Biochemist: Our target is a bacterial GIY-YIG domain-containing protein, possibly just one domain of it, and the binder is an 89-residue minibinder.

Target sequence: MKFYYVYILKSLNNNFIYTGFTENVSKRLQQHNSKEEFSTKPYAPFDLIHYEAYRNQKDAKRREKYFKTTKGKTTLRTMLKEFLAKDT

Starting binder: MKKLYKMLIIDKDGNIVDVYVSLKPLTPKFKEKYAPNALRIIYTSKEGSKSELKKILKKLFEKVKKLAKKLGFKFDKENFKKVMKELEQ

In silico complex, binder last:
């Protein structure tokens, strides 16, 4: 039984949010925190604050693309705020 | 500072079938155990003081209890109570 993940990282040192897709969220988080990912290296280390696991890869990728749009970023901040109280 | 982890499991019809909380990170293996029929799993974490997280957890517990009655799903009430007690220490 396989899941596909869209995930959200928050930098521990900055007010930086990263959105990504993976088939293995634990391994991917480790890669970001080991500074193996060039695009996020300046902002490591990270906290995994949110993910959504889907049975269908296209659904997860579609969700990732949405979260990277301006509307998607606003929705994400609202969703985390509503579920977790105050934002960063 | 502590972290509160929340997992929401949703079936193929869009119904909530479980809500779980922890002060330790949840793993992919854990969700495979609890949600073999889940179509979607939502995982969120929040960092805060014990006082802040205790307030959040109390509100979440009451909300989930009401929702469970209305929708007819069951969740682990003892898991919530255990985490609340840990935050009071």
């Amino acid at each position: 039984m396989k899941f596909y993940y869209v995930y959200i990282l928050k930098s521990l040192n900055n007010n930086f949010i990263y959105t990504g897709f993976t088939e293995n969220v634990s391994k991917r988080l480790q890669q970001h925190n080991s500074k193996e990912e060039f695009s996020t290296k300046p902002y490591a280390p990270f906290d995994l604050i949110h993910y959504e696991a889907y049975r269908n890869q296209k659904d997860a990728k579609r969700r990732e693309k949405y979260f990277k749009t301006t509307k998607g970023k606003t929705t994400l901040r609202t969703m985390l705020k509503e579920f977790l109280a105050k934002d960063t | 500072m502590k972290k509160l982890y929340k997992m929401l499991i949703i079936d193929k019809d869009g119904n909530i079938v479980d809500v779980y909380v922890s002060l330790k990170p949840l793993t992919p293996k854990f969700k495979e155990k609890y949600a073999p029929n889940a179509l979607r799993i939502i995982y969120t974490s929040k960092e805060g003081s014990k006082s802040e997280l205790k307030k959040i957890l109390k509100k979440l517990f009451e909300k989930v209890k009401k929702l469970a009655k209305k929708l007819g799903f069951k969740f682990d009430k003892e898991n919530f109570k255990k985490v609340m007690k840990e935050l009071e220490q």

What is the site like?

Structural biologist: It includes the target's strand from D47 to Y54, the nearby aromatics F3 and Y5, and a loop carrying F83 and L84. All structures and binding effects here are computed, not measured. Each mutant is built on and compared with the reference, the best design so far.

Biochemist: Describe what A35V/Y43K/K46I does to the starting binder.

Structural biologist: Predicted affinity falls. Position 35 is in a binder loop, and 43 and 46 are in its third strand. Neither design is placed reliably on the target, so contacts cannot explain the drop.

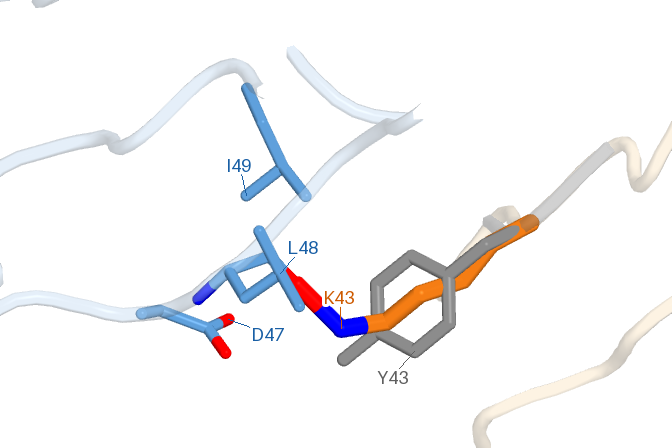
Y43K near target D47, L48 and I49, with the old binder overlaid on the new pose, the old side chain gray, the new one orange and target residues blue. Throughout, dashed lines are the polar contacts of just the one model drawn; only those that persist from model to model count as bonds in the text.

Biochemist: Is the binder improved by I41M?

Structural biologist: It appears not; predicted binding is about the same. This third-strand residue becomes more flexible but stays hydrophobic, and the binder's placement remains uncertain.

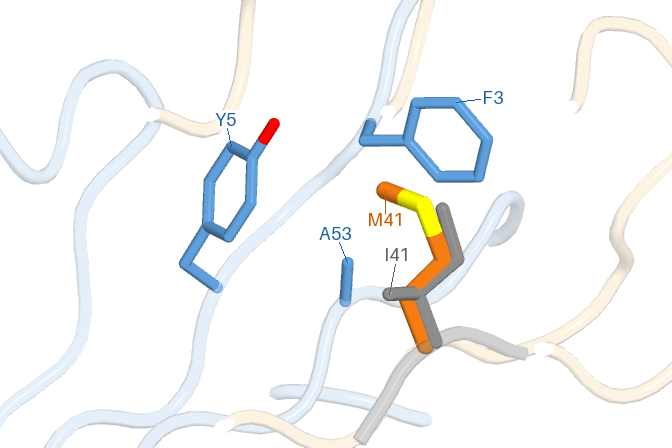
I41M with target F3, Y5 and A53.

Biochemist: Could I41R weaken the interaction?

Structural biologist: Yes, it is predicted to. A charge may be unwelcome where isoleucine and methionine are tolerated, though there are no dependable contacts to check.

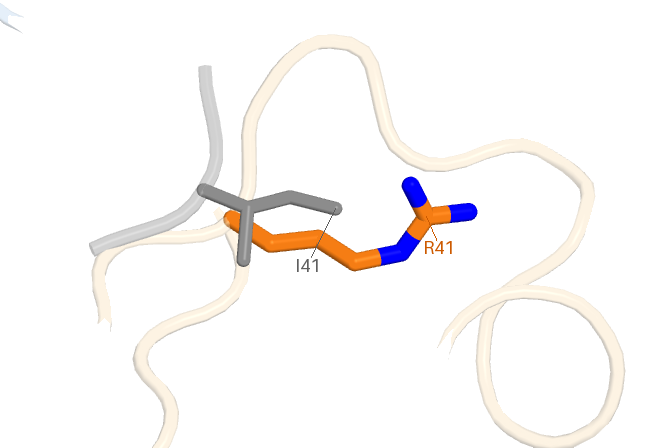
I41R, with the old binder overlaid on the new pose and no target residue close enough to draw.

Biochemist: Would I41A strengthen the grip?

Structural biologist: No, the modelled grip weakens. The docking is still unclear, but together these substitutions suggest that position 41 prefers a sizeable hydrophobic side chain.

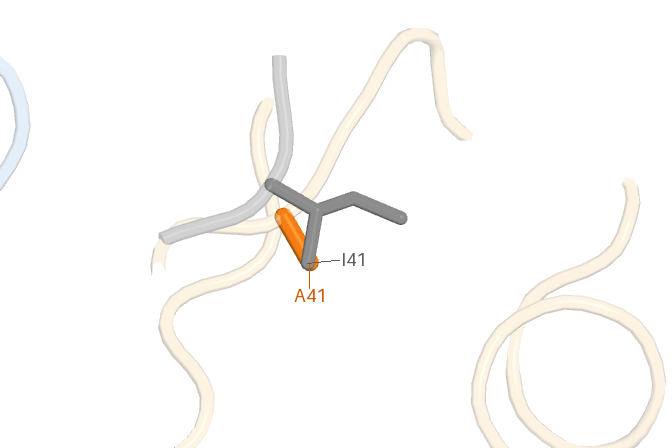
I41A, with the old binder overlaid on the new pose and no target residue within drawing range.

Biochemist: Is K3R/L39A/I41S worth making?

Structural biologist: Probably not; binding is predicted to fall. The first strand keeps its positive charge, while the third loses hydrophobic bulk. That fits the pattern at 41, but no substitution is isolated and the geometry is unresolved.

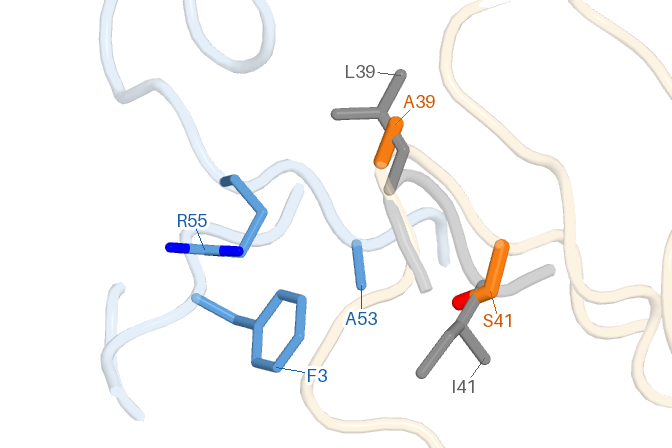
I41S and L39A with target F3, A53 and R55.

Biochemist: How does affinity change with T44I?

Structural biologist: Predicted affinity drops. This third-strand residue keeps its branching but loses its hydroxyl. Perhaps that polar group matters, although neither model is firm enough to identify a partner.

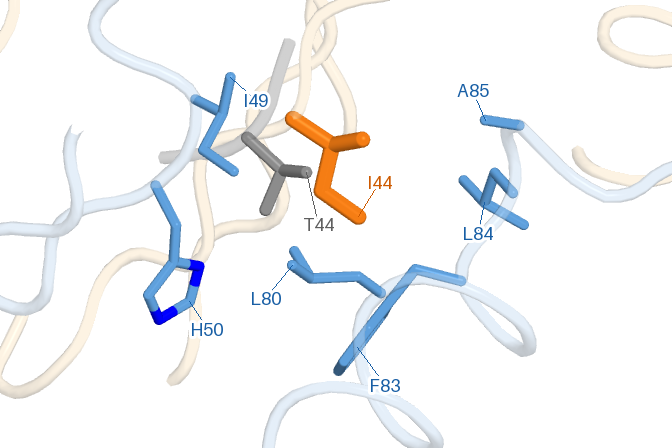
T44I with target H50, L80, F83 and L84.

Biochemist: Does K31M/R40Y improve the binder?

Structural biologist: Apparently not; computed binding hardly moves. Removing positive charges from the first helix and third strand leaves the binder without a well-defined position.

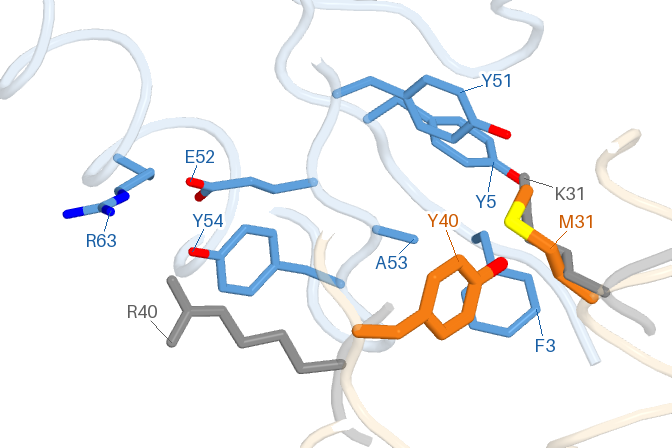
R40Y and K31M with target F3, Y5, Y51, E52, Y54 and R63.

Biochemist: Could I41R/T44L/K46V weaken binding?

Structural biologist: Yes, weaker binding is expected. This third-strand mutant puts arginine at 41 and removes the hydroxyl at 44, echoing earlier losses, but offers no trustworthy contacts.

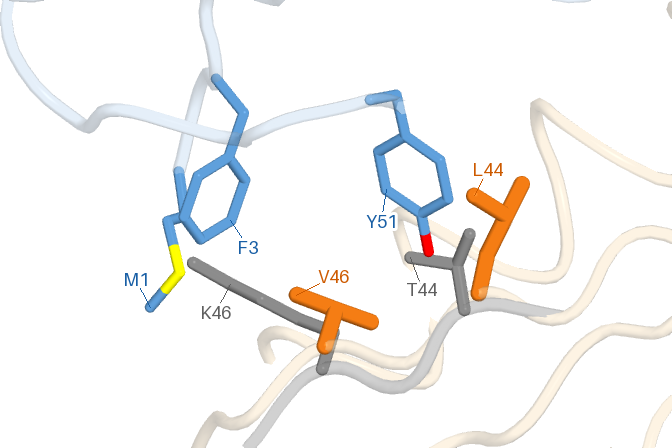
T44L and K46V near target M1, F3 and Y51, with the old binder overlaid on the new pose.

Biochemist: Would P36D/R40N/I42V tighten the grip?

Structural biologist: No, it loosens the predicted grip. A loop loses its rigid proline, and the third strand loses a charge and some bulk. With placement still uncertain, the cause is unclear. The starting design remains the reference.

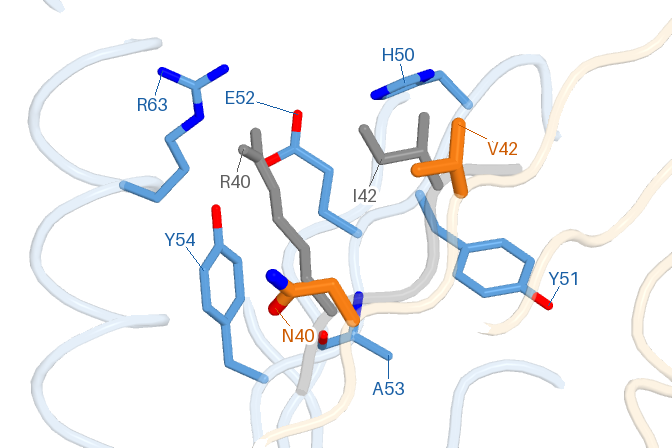
R40N and I42V with target H50, E52, Y54 and R63.

Biochemist: What about L39A/Y43V? Worth it?

Structural biologist: Probably, yes. A large gain in binding is predicted, and this becomes the reference. The binder now has a defined position, with its third strand paired against the target's. Binder A39 and V43 form backbone hydrogen bonds with target R55 and Y51, respectively, and V43 also rests against Y51. Smaller side chains may let the backbones meet, and valine suits strands, but neither substitution alone can take the credit.

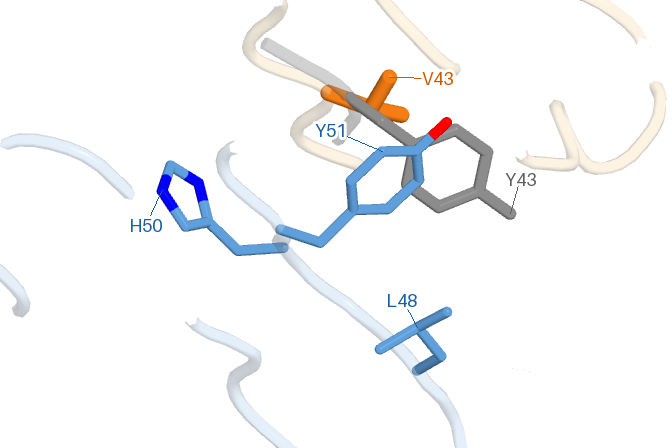
Y43V with target L48, H50 and Y51.

Biochemist: Describe the effect of I10F.

Structural biologist: Predicted affinity holds steady, so I10 stays. Neither side chain at this first-strand position keeps contact with the target. Elsewhere, the binder gains contacts with target D87 and L84 but loses some with Y5, perhaps an even trade.

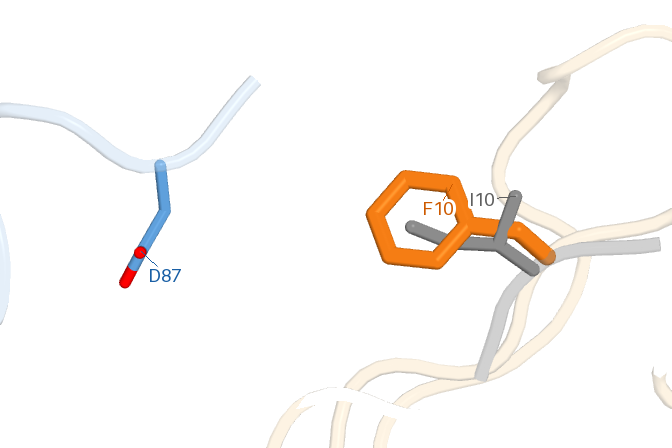
I10F with target D87.

Biochemist: Is the binder improved by R40M/V43L?

Structural biologist: It appears not; predicted binding worsens sharply, and the defined docking is lost. Binder R40 forms a salt bridge with target E52 and a hydrogen bond with Y54, despite the target's positive R63 nearby. Methionine cannot replace those interactions, and leucine at 43 may crowd the paired strands. Either could be responsible.

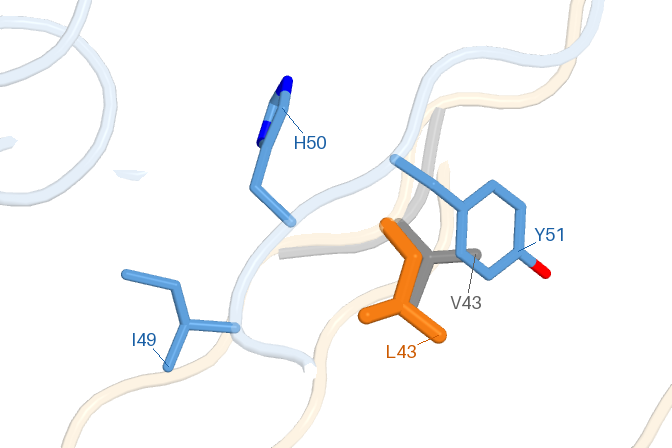
V43L with target I49, H50 and Y51.

Biochemist: Could A39K weaken the interaction?

Structural biologist: Unlikely; it is predicted to stay similar. Both residues bond to target R55 backbone to backbone, which may explain the tolerance. Since long lysine fits, smallness at 39 seems unnecessary. The reference keeps alanine.

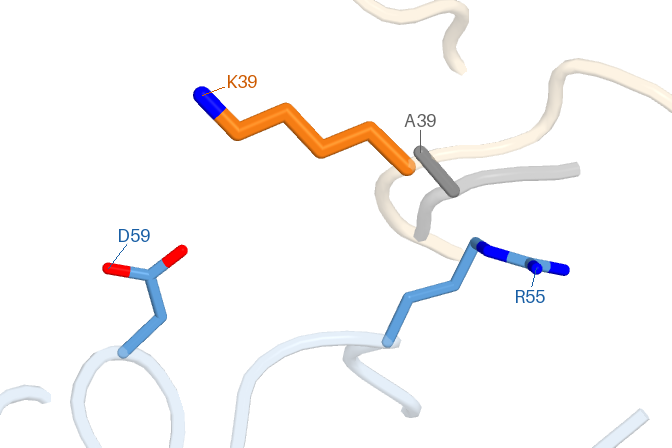
A39K with target R55 and D59.

Biochemist: Would P36Q/K46V strengthen the grip?

Structural biologist: No, modelled binding stays roughly where it is, and neither is kept. Valine at 46 lies against target F83, as lysine does. Glutamine at 36 loses the loop's backbone hydrogen bond to target R55. Binder K31 also leaves target Y5, while binder F30 meets target F3, possibly compensating.

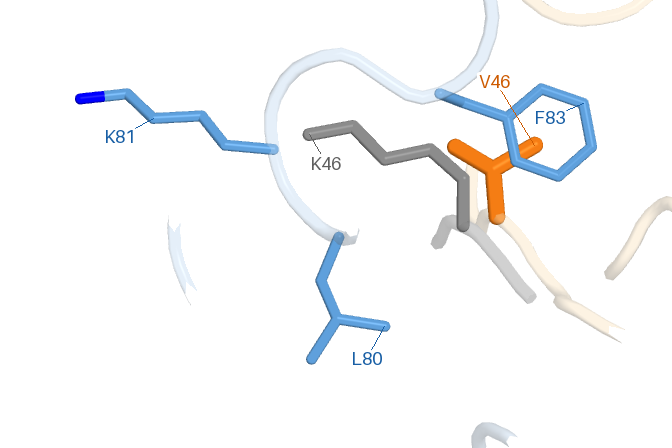
K46V with target L80, K81 and F83.

Biochemist: Is K6R/L8I/N37W worthwhile?

Structural biologist: Probably, yes. A gain is predicted, making this the reference. In the first strand, R6 keeps lysine's contacts with target F83 and also reaches L84, while position 8 still has no lasting partner. In the loop, W37 only grazes target R55, like asparagine. Binder E32 now meets target F3, and binder K46 hydrogen-bonds to the backbone of target K81. The benefit may be shared.

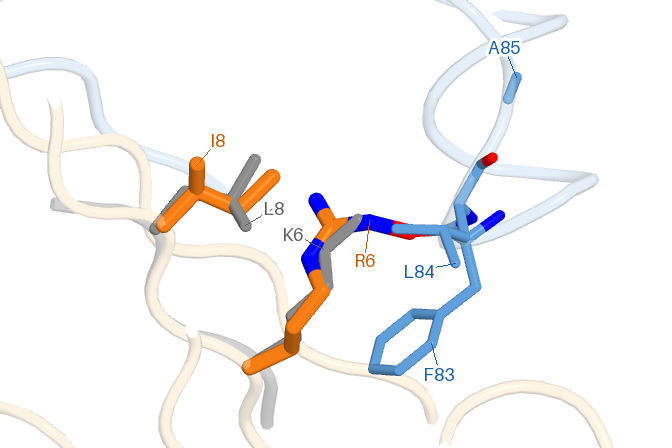
K6R and L8I with target F83, L84 and A85.

Biochemist: What happens to affinity with R6K/W37N/T44H?

Structural biologist: Predicted affinity falls steeply. The reverted positions, 6 and 37, lose touch with the target. Histidine at 44 retains threonine's hydrogen bond to target H50 and contact with F83, and also presses against H50. Despite new contacts elsewhere, binder T27 loses target Y51, and binder P28 loses target Y5 and V25. The larger ring may shift the binder, though the reversions confound that reading.

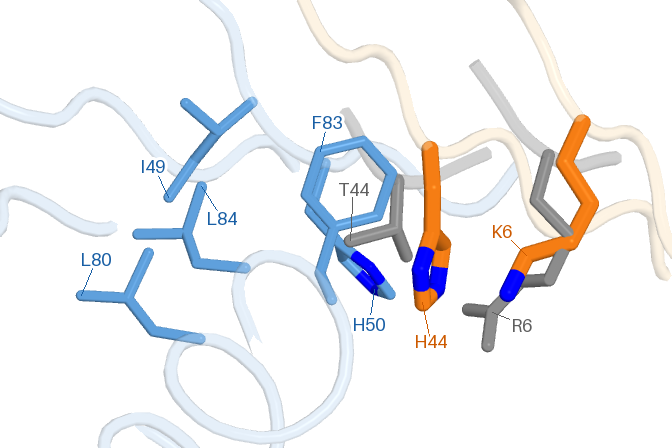
T44H and R6K with target H50, F83 and L84.

Biochemist: Does K31V improve the binder?

Structural biologist: It appears so, by a large predicted margin, and it becomes the reference. Lysine in this first-helix position touches target F3, Y5, Y51 and A53 and hydrogen-bonds to Y5. Valine touches only Y51, but binder E32 takes over the bond to target Y5, and binder I41 meets target F3. A compact side chain may let its neighbours settle against these aromatics without burying a charge.

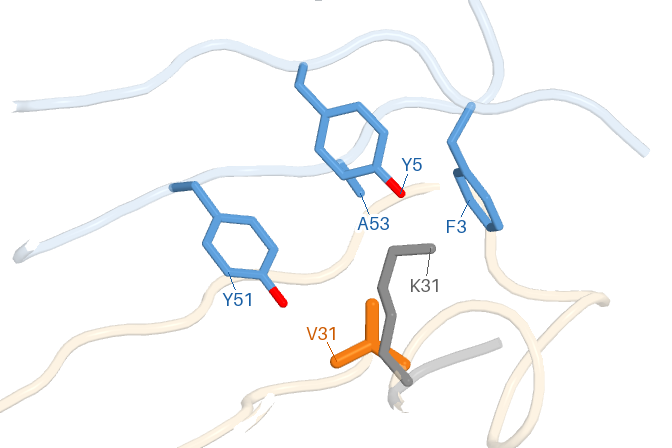
K31V with target F3, Y5, Y51 and A53.

Biochemist: Could V31R/E32L/T44L weaken the interaction?

Structural biologist: Yes, a severe weakening is predicted, and the binder can no longer be placed reliably. Arginine puts a long, charged side chain back at 31, and the leucines cannot make the hydrogen bonds that binder E32 and T44 offer target Y5 and H50. Any of these could contribute.

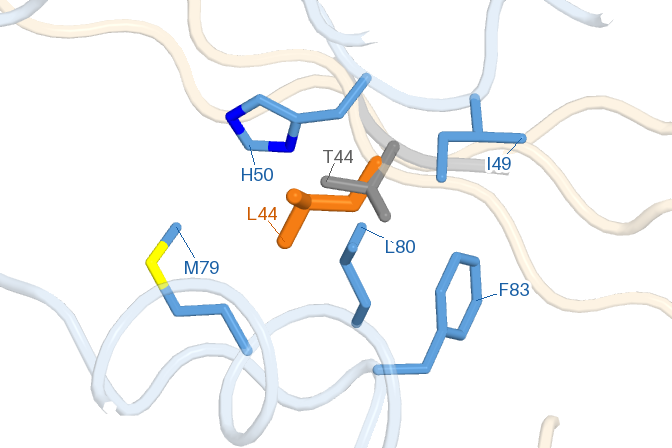
T44L near target I49, H50, L80 and F83, with the mutant overlaid on the earlier design's pose.

Biochemist: Is K3L/A39I/K63V worth it?

Structural biologist: Probably not; binding is predicted to fall a long way. Leucine at 3 loses the salt bridge to target D47. Isoleucine at 39 keeps the backbone bond to target R55 and adds packing there. Valine at 63, in the second helix, loses glancing contacts with target L84, A85 and K86. Binder K46 also loses its bond to target K81. The salt bridge is a plausible cause, but it is not tested alone.

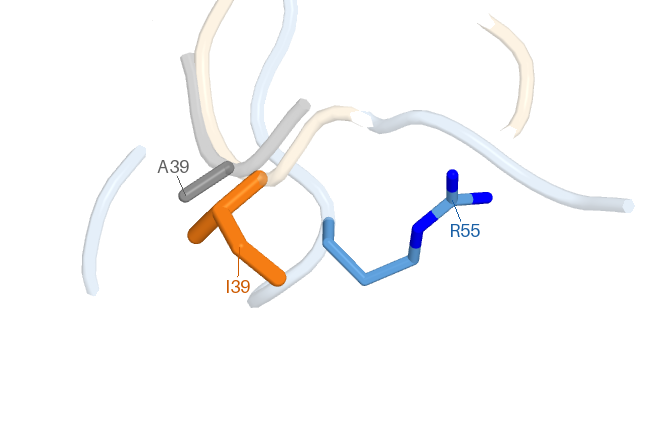
A39I with target R55.

Biochemist: Which design is best overall?

Structural biologist: The one carrying K6R/L8I/K31V/N37W/L39A/Y43V. It has a confidently modelled interface and far better predicted binding than the start.

Its sequence: MKKLYRMIIIDKDGNIVDVYVSLKPLTPKFVEKYAPWAARIIVTSKEGSKSELKKILKKLFEKVKKLAKKLGFKFDKENFKKVMKELEQ

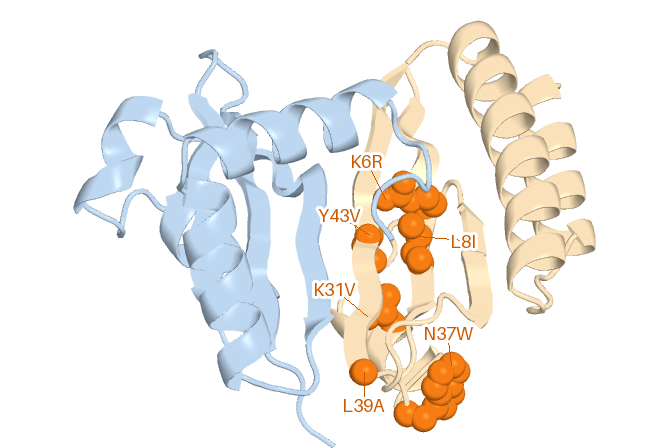
The final complex, with the target pale blue, the binder pale orange and side chains that differ from the start as orange spheres.

Biochemist: What does this target want from a binder?

Structural biologist: The predictions favor a strand whose positions 39, 41, 43 and 45 pair with the backbone of target R55, A53, Y51 and I49. Along it, they favor compact valine at 43 and a sizeable hydrophobe at 41, while 39 accepts alanine or lysine. Arginine at 40 complements target E52, Y54 and D87, and threonine at 44 suits target H50.

On one flank, they favor valine at 31 against target Y51, with binder P28 and E32 engaging target Y5. On the other, binder L4, R6, K46, I56 and L60 cover target F83 and L84. Binder K3 adds a positive partner for target D47.

They argue against arginine or very small residues at 41, and against larger replacements for T44. Less certainly, since the evidence comes from combined substitutions, they disfavor bulk at 43, arginine at 31, and stripping the charges from binder K3, E32 or R40.